Student: The target is the Smr domain-containing protein from a Poribacteria bacterium, possibly just one domain of it.

Target sequence: MKVLDLHGVRHKEVSGLVENLIHSSKEPIFKIIVGNSNRMLELVSEVLVKHSFKYDYENWSNMGAIVAYKDIE

Starting minibinder: NMSPAEERAEKNRRLLELLEEFLGDAEAVAGEEEARVGKPRLPRWMLPVGALILKQVDKRGDPQLEEVGERLRKLVARARAAQ

Here is the predicted structure of the unmutated complex.
């Protein structure tokens, strides 16, 4: 599973990095480390929804990472 | 360049790889959670992803996919019962 670590990334660069991950990856599942920033999650989720991805937190105790996924063909 | 039959076989092979990797991860996480709190819970993302994989397993009709998919189906059922 590919991982994109956005820790320390400037908010203005986030959307482009997520777009690049989506376009470069053929896998239907990947992890994104967003940290505990609501603003970071908002920026990431906007791009994910635009590309028909859903997401959930990686586990029940760590709110710093999400797993993005879409329908498998 | 690939025939339709070769494309189906390759798609089934890729799905089997995904299914086996996901099942292994899910079994490990459920086992750790069972040891920790007595319940084989799965993280929130694993239930919908497991459902997507099983949907494709059901569509393909491949015996090997069905065999491994049944293991995942049983794990998901245990996890849902354990909430």
């Amino acid at each position: 599973m590919k991982v994109l670590d956005l820790h320390g990334v400037r908010h203005k660069e986030v959307s482009g990095l997520v777009e690049n991950l989506i376009h470069s990856s053929k896998e239907p599942i990947f992890k994104i480390i967003v940290g505990n920033s609501n603003r970071m999650l908002e920026l990431v989720s906007e791009v994910l929804v635009k590309h028909s991805f859903k997401y959930d937190y990686e586990n029940w105790s760590n709110m710093g990472a999400i797993v993005a996924y879409k329908d498998i063909e | 360049n690939m025939s339709p039959a070769e494309e189906r076989a390759e798609k089934n092979r890729r799905l089997l790889e995904l299914l086996e990797e996901f099942l292994g991860d899910a079994e490990a996480v459920a086992g750790e959670e069972e040891a920790r709190v007595g319940k084989p819970r799965l993280p929130r993302w694993m239930l919908p992803v497991g459902a997507l994989i099983l949907k494709q397993v059901d569509k393909r009709g491949d015996p090997q996919l069905e065999e491994v998919g049944e293991r995942l189906r049983k794990l998901v059922a245990r996890a849902r019962a354990a909430q």

Tutor: All the structures and binding effects we discuss are computed, not measured.

Student: How do R36→F and R41→I in the starting binder affect affinity?

Tutor: Predicted affinity decreases. Position 36, in the binder's first helix, makes no steady contact as either residue. In the following loop, I41 rests against the target's W60 as the arginine did, but binder E33 and P43 lose W60, and binder R44 loses the target's D56. The edits may shift the loop, though neither can be singled out. The starting design remains the parent.

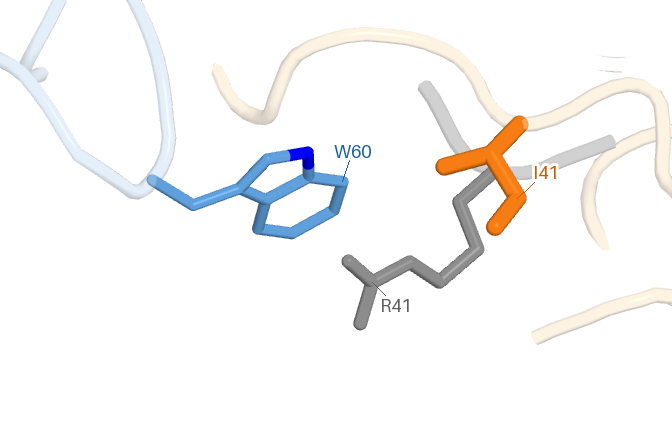
R41→I beside target W60, with the old side chain in gray, the new one in orange and target residues in blue. Dashes in these pictures mark polar contacts in a single prediction; the text follows the consensus of the predictions, so the two can differ.

Student: Is the variant with P48→N, L52→K and K55→R worse at binding than the parent?

Tutor: No, it's predicted to be better, and it becomes the parent. All three edits lie in the binder's second helix. Proline 48 only packs against the target's Y69, whereas asparagine keeps that contact and hydrogen-bonds to target D56 and Y69. Leucine 52 lies against target Y69, D71 and I72. Lysine's long chain still covers Y69 and I72, reaches K70 and forms a salt bridge with D71, although it nears the target's positive K54. Position 55 has no steady contact either way. Adding polar partners while keeping the packing plausibly explains the gain.

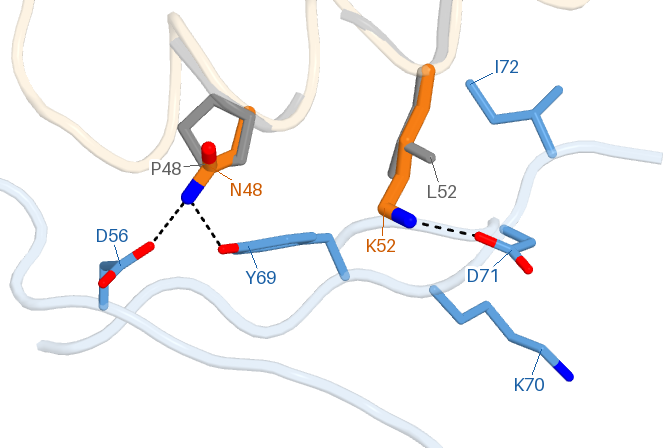
L52→K and P48→N with target D56, Y69, K70, D71 and I72.

Student: True or false: a variant with R44→Q and N48→A would outperform this new parent.

Tutor: False, it's expected to underperform. In the second helix, Q44 only grazes the target's D56, which arginine packed against. A48 still touches target Y69, but a methyl group cannot make asparagine's hydrogen bonds. Both edits loosen the hold on D56, a likely cause of the drop.

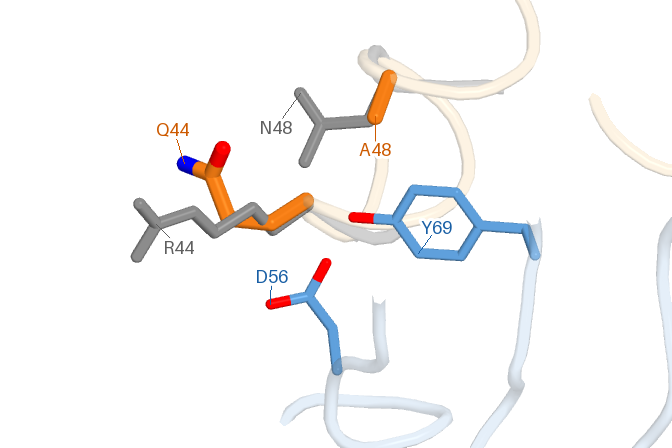
N48→A and R44→Q near target D56 and Y69.

Student: What do L15→I, K52→N and R60→D do to affinity?

Tutor: Computed affinity falls sharply. N52 hydrogen-bonds to the target's D71, but gives up lysine's salt bridge and its packing along Y69, K70 and I72. The binder's shorter D60 loses arginine's hydrogen bond to the backbone of target E73. Binder positions 15 and 53 also slip off I72, while binder W45 gains target I29. The grip on the target's tail seems to suffer most.

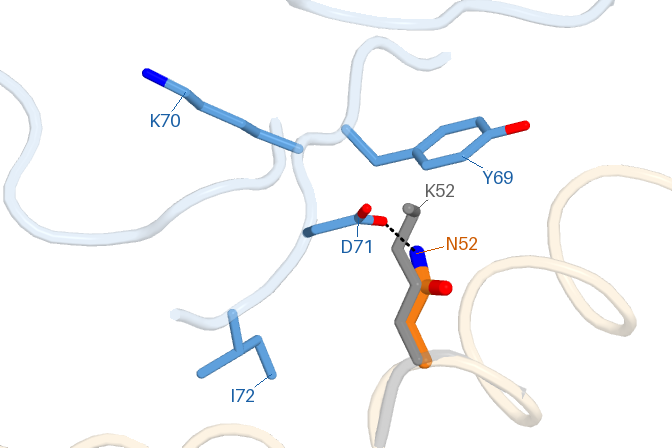
K52→N with target Y69, K70, D71 and I72.

Student: Does the variant with E33→P, P43→V and K52→R bind worse than the parent?

Tutor: Yes, far worse in the prediction, with no reliable placement on the target, so its contacts are unknown. In the parent, binder E33 and P43 both lean on target W60. Proline could disrupt the first helix, valine could relax the loop, and arginine's broader tip may fit poorly by target D71, but these are guesses.

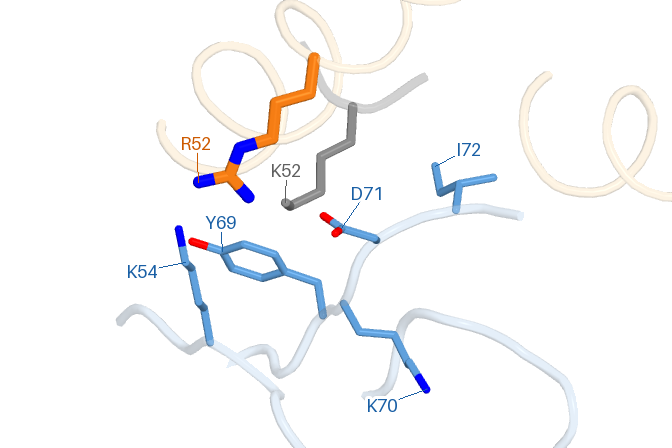
K52→R, with the variant laid onto the earlier design's pose, near target K54, Y69, K70, D71 and I72.

Student: True or false: L42→V, R44→Y and Q56→L together would beat the parent.

Tutor: False, they're predicted to fall far behind, and the binding position becomes uncertain. The parent's loop residue L42 only brushes target W60, while its R44 lies against target D56. Its Q56, in the second helix, both packs on target I72 and hydrogen-bonds to that residue's backbone. A leucine side chain cannot make that bond, and tyrosine removes a positive charge beside D56. Either could matter.

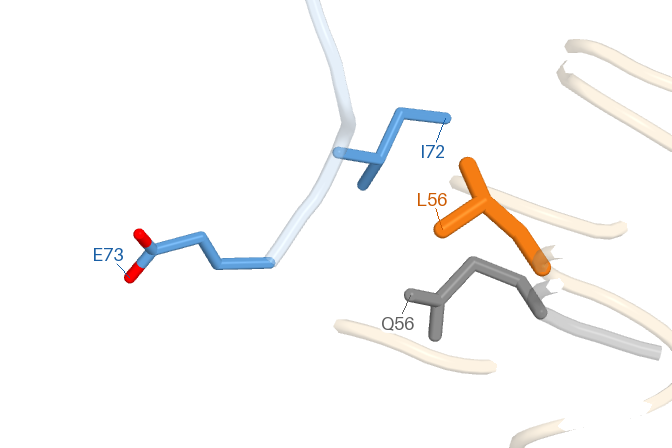
Q56→L beside target I72 and E73.

Student: Evaluate the effect of R41→K and Q56→M on affinity.

Tutor: Modelled affinity drops steeply, and no convincing complex emerges. Lysine keeps the charge at 41 but lacks arginine's flat end, which can suit a ring like the target's W60. Methionine is roughly glutamine's size but has no amide to bond with the backbone of target I72. Similar size or charge may not be enough at these positions.

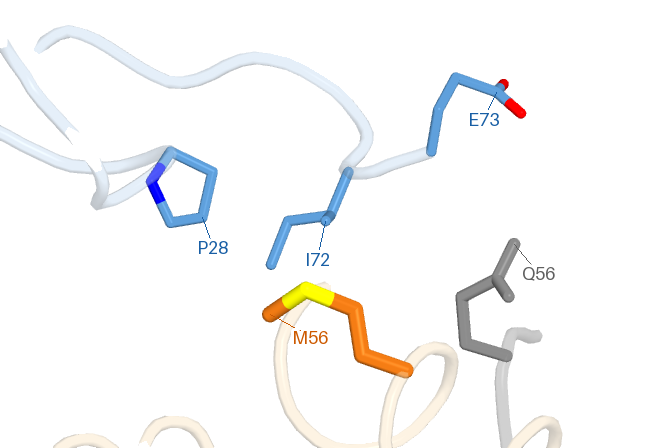
Q56→M with target P28, I72 and E73.

Student: Is the variant carrying L15→W, L42→W and K52→R a worse binder than the parent?

Tutor: Yes, it's predicted to be much worse, with no trustworthy docking. The parent's L15 and L42 make only glancing contact with target I72 and W60 respectively, and tryptophans might crowd those edges or the binder's own fold. Arginine at 52 again accompanies a large loss, but never on its own, so its share is unclear.

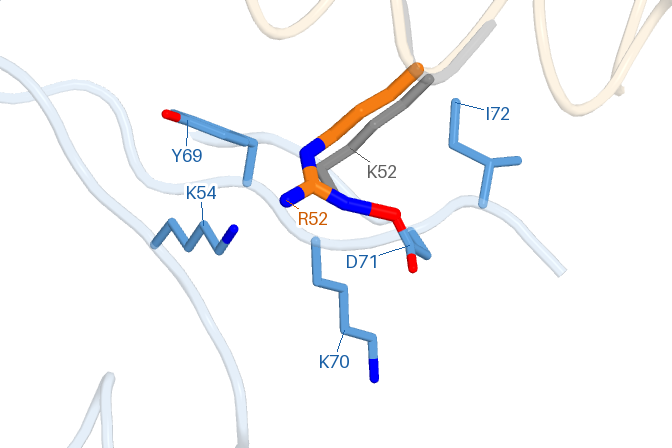
K52→R near target K54, Y69, K70, D71 and I72.

Student: True or false: the variant with G50→S and V68→R would outperform the parent.

Tutor: True, it's predicted to, and it becomes the parent. Neither position 50, in the binder's second helix, nor 68, in its third, touches the target steadily before or after, so their contacts don't explain the gain. Serine is less flexible than glycine and arginine favors helices more than valine does, so a steadier fold is one possibility.

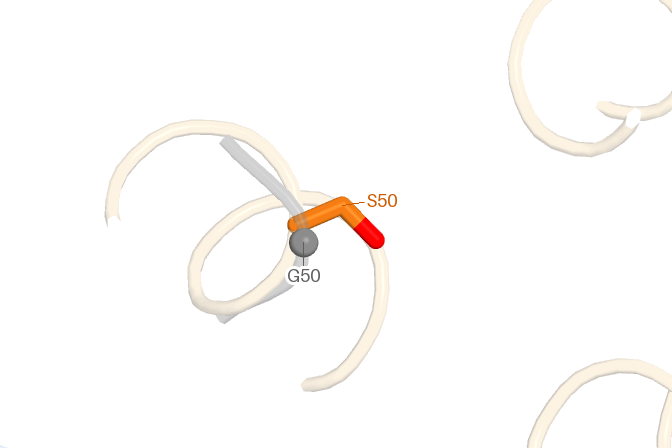
G50→S, with no target residue close enough to be drawn.

Student: How does affinity respond to K52→E and R55→Y?

Tutor: It's predicted to decrease greatly. E52 forms a salt bridge with the target's K54 and a hydrogen bond to its I72 backbone, but now puts a negative charge beside D71, lysine's former partner. Y55 loses arginine's faint touch on D71. Binder W45 also stops packing against target D56 and Y69, and binder N48 against Y69. Pairing with K54 appears to be a poor trade for pairing with D71.

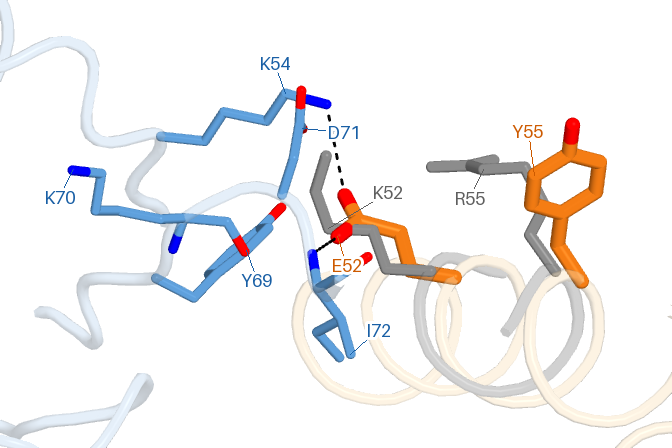
K52→E and R55→Y with target K54, Y69, K70, D71 and I72.

Student: Is the E33→D, R44→K and R60→V variant worse than the parent?

Tutor: Yes, by a wide computed margin. K44 keeps its packing on target D56 and even adds a salt bridge. But the shorter D33 no longer reaches target W60, binder P43 loses it too, and V60 cannot make arginine's hydrogen bond to the backbone of target E73. Losses at both ends of the interface seem to outweigh the new charge pair.

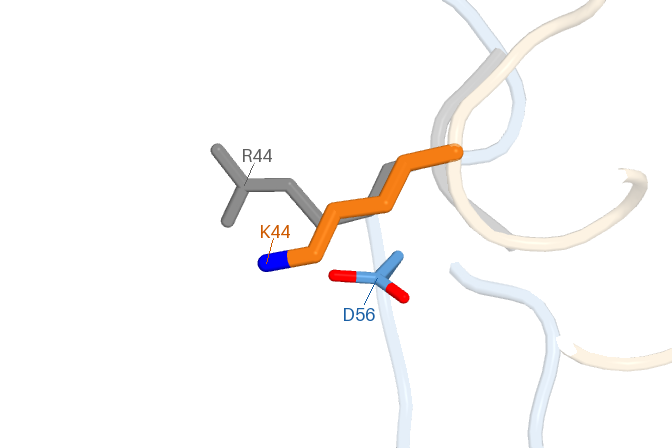
R44→K beside target D56.

Student: True or false: combining L15→A, L42→Y and V49→I would improve on the parent.

Tutor: False, the prediction is far poorer and leaves the binder's placement unresolved. The parent's V49, in the second helix, nestles against I29 and Y69 on the target's strands, where an extra carbon might not fit. L15 and L42 scarcely meet the target, but changing their size could disturb the binder itself.

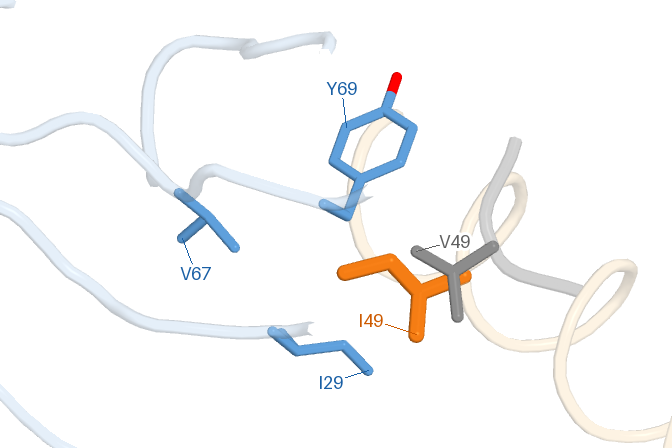
V49→I with target I29, V67 and Y69.

Student: What is the effect of E21→D, K52→A and Q56→Y on affinity?

Tutor: A large predicted decrease, without a dependable bound structure. In the parent, E21 of the first helix hydrogen-bonds to the backbone of target M1, and aspartate may be too short for that. Alanine cannot supply K52's salt bridge or extended packing, and tyrosine replaces the amide that bonds to target I72. Several polar anchors are at risk at once.

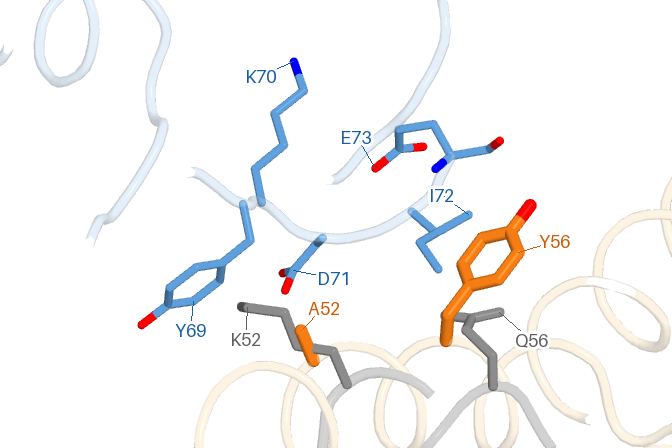
K52→A and Q56→Y near target Y69, K70, D71, I72 and E73.

Student: Does the variant with E33→K and R55→M bind worse than the parent?

Tutor: Yes, it's modelled as worse. K33 still packs on the target's W60, which suggests that a long chain of either charge can make this contact. M55 loses arginine's light touch on target D71. Such small contact changes hardly explain the drop, though removing a positive charge near D71 could contribute.

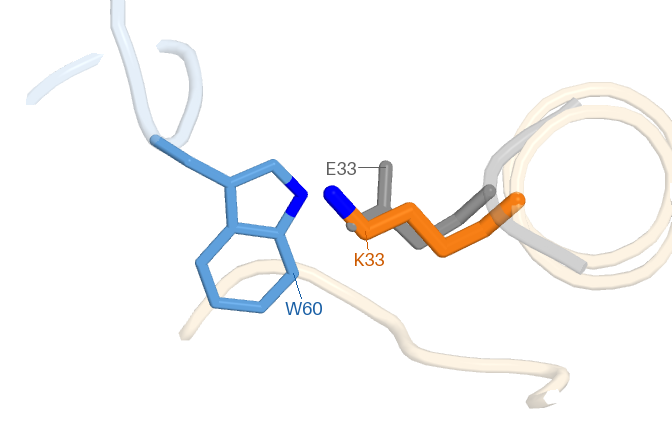
E33→K beside target W60.

Student: True or false: E33→D, N48→S and K52→E would give a better binder than the parent.

Tutor: False, it's expected to be far weaker, and it finds no well-defined position on the target. Earlier, variants with D33 and E52 respectively lost target W60 and placed like charges together at target D71. Serine may also be too short for N48's hydrogen bonds to target D56 and Y69. Those problems could be adding up.

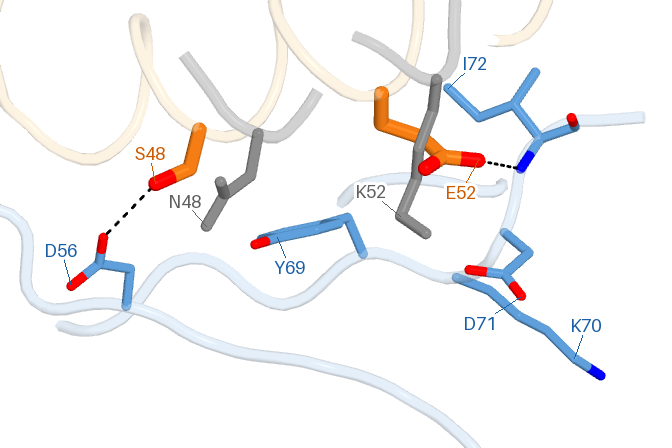
K52→E and N48→S with target D56, Y69, K70, D71 and I72.

Student: Evaluate R14→M, L16→R and Q56→K for their effect on affinity.

Tutor: Predicted affinity decreases. In the first helix, M14 just skims the target's K26, and position 16 has no steady contact as either residue. K56 preserves both the packing on target I72 and the bond to its backbone, so the contacts don't account for the loss. It is milder than with leucine, methionine or tyrosine at 56, which fits a preference for a flexible hydrogen-bond donor, though the accompanying edits differ.

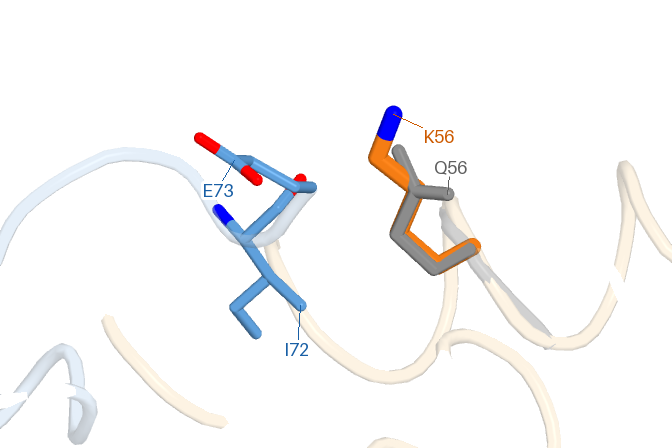
Q56→K beside target I72 and E73.

Student: Is the variant with L15→N, R44→L and V49→I worse at binding than the parent?

Tutor: Yes, the prediction is much worse, and the binding arrangement is uncertain. Leucine puts a greasy group where arginine lay against the target's acidic D56, asparagine replaces a hydrophobic residue near target I72, and isoleucine may again crowd target I29 and Y69. Any of them could be responsible.

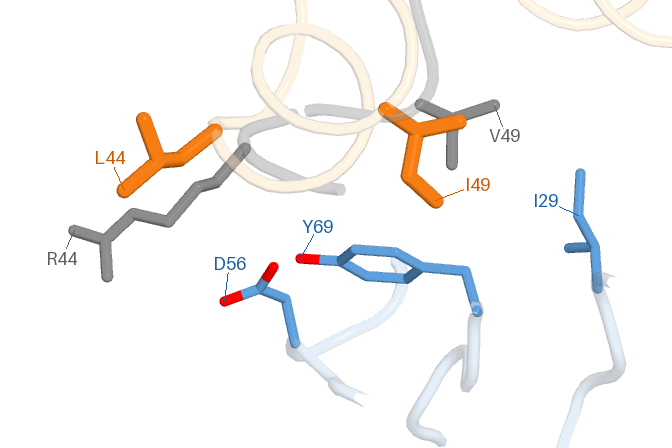
V49→I and R44→L, with the variant laid onto the earlier design's pose, near target I29, D56 and Y69.

Student: Which design comes out best overall?

Tutor: The one carrying P48→N, L52→K and K55→R, followed by G50→S and V68→R. It's predicted to bind far better than the starting design, with a confidently modelled interface.

Final sequence: NMSPAEERAEKNRRLLELLEEFLGDAEAVAGEEEARVGKPRLPRWMLNVSAKILRQVDKRGDPQLEERGERLRKLVARARAAQ

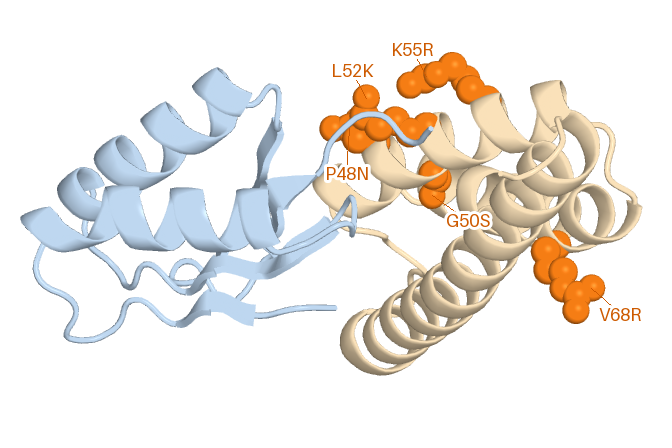
The whole final complex, with the target in pale blue, the binder in pale orange and the side chains that differ from the start as orange spheres.

Student: So what does this target want from a binder?

Tutor: The predictions favor a second helix that combines hydrophobic packing with well-placed polar groups. On the target's strands, binder W45 spreads over D56, V67 and Y69 and hydrogen-bonds to the backbone of neighboring E58, while compact V49 meets I29 and Y69. A small amide at 48 bonds to target D56 and Y69, with R44 alongside D56.

Along the target's tail, they favor lysine at 52 to pair with D71, hydrophobic L18 and I53 against I72, and long hydrogen-bond donors, Q56 and R60, for the backbone of I72 and E73. At the edges, binder E33, R41 and P43 gather around target W60, and binder E21 reaches the backbone of M1.

They disfavor an acidic or short residue at 52, hydrophobic replacements at 56, shorter side chains at 33 and 60, and extra bulk at 49. Every variant combines edits, so these are inferences about each position, and a new salt bridge is a poor bet if the surrounding contacts are lost.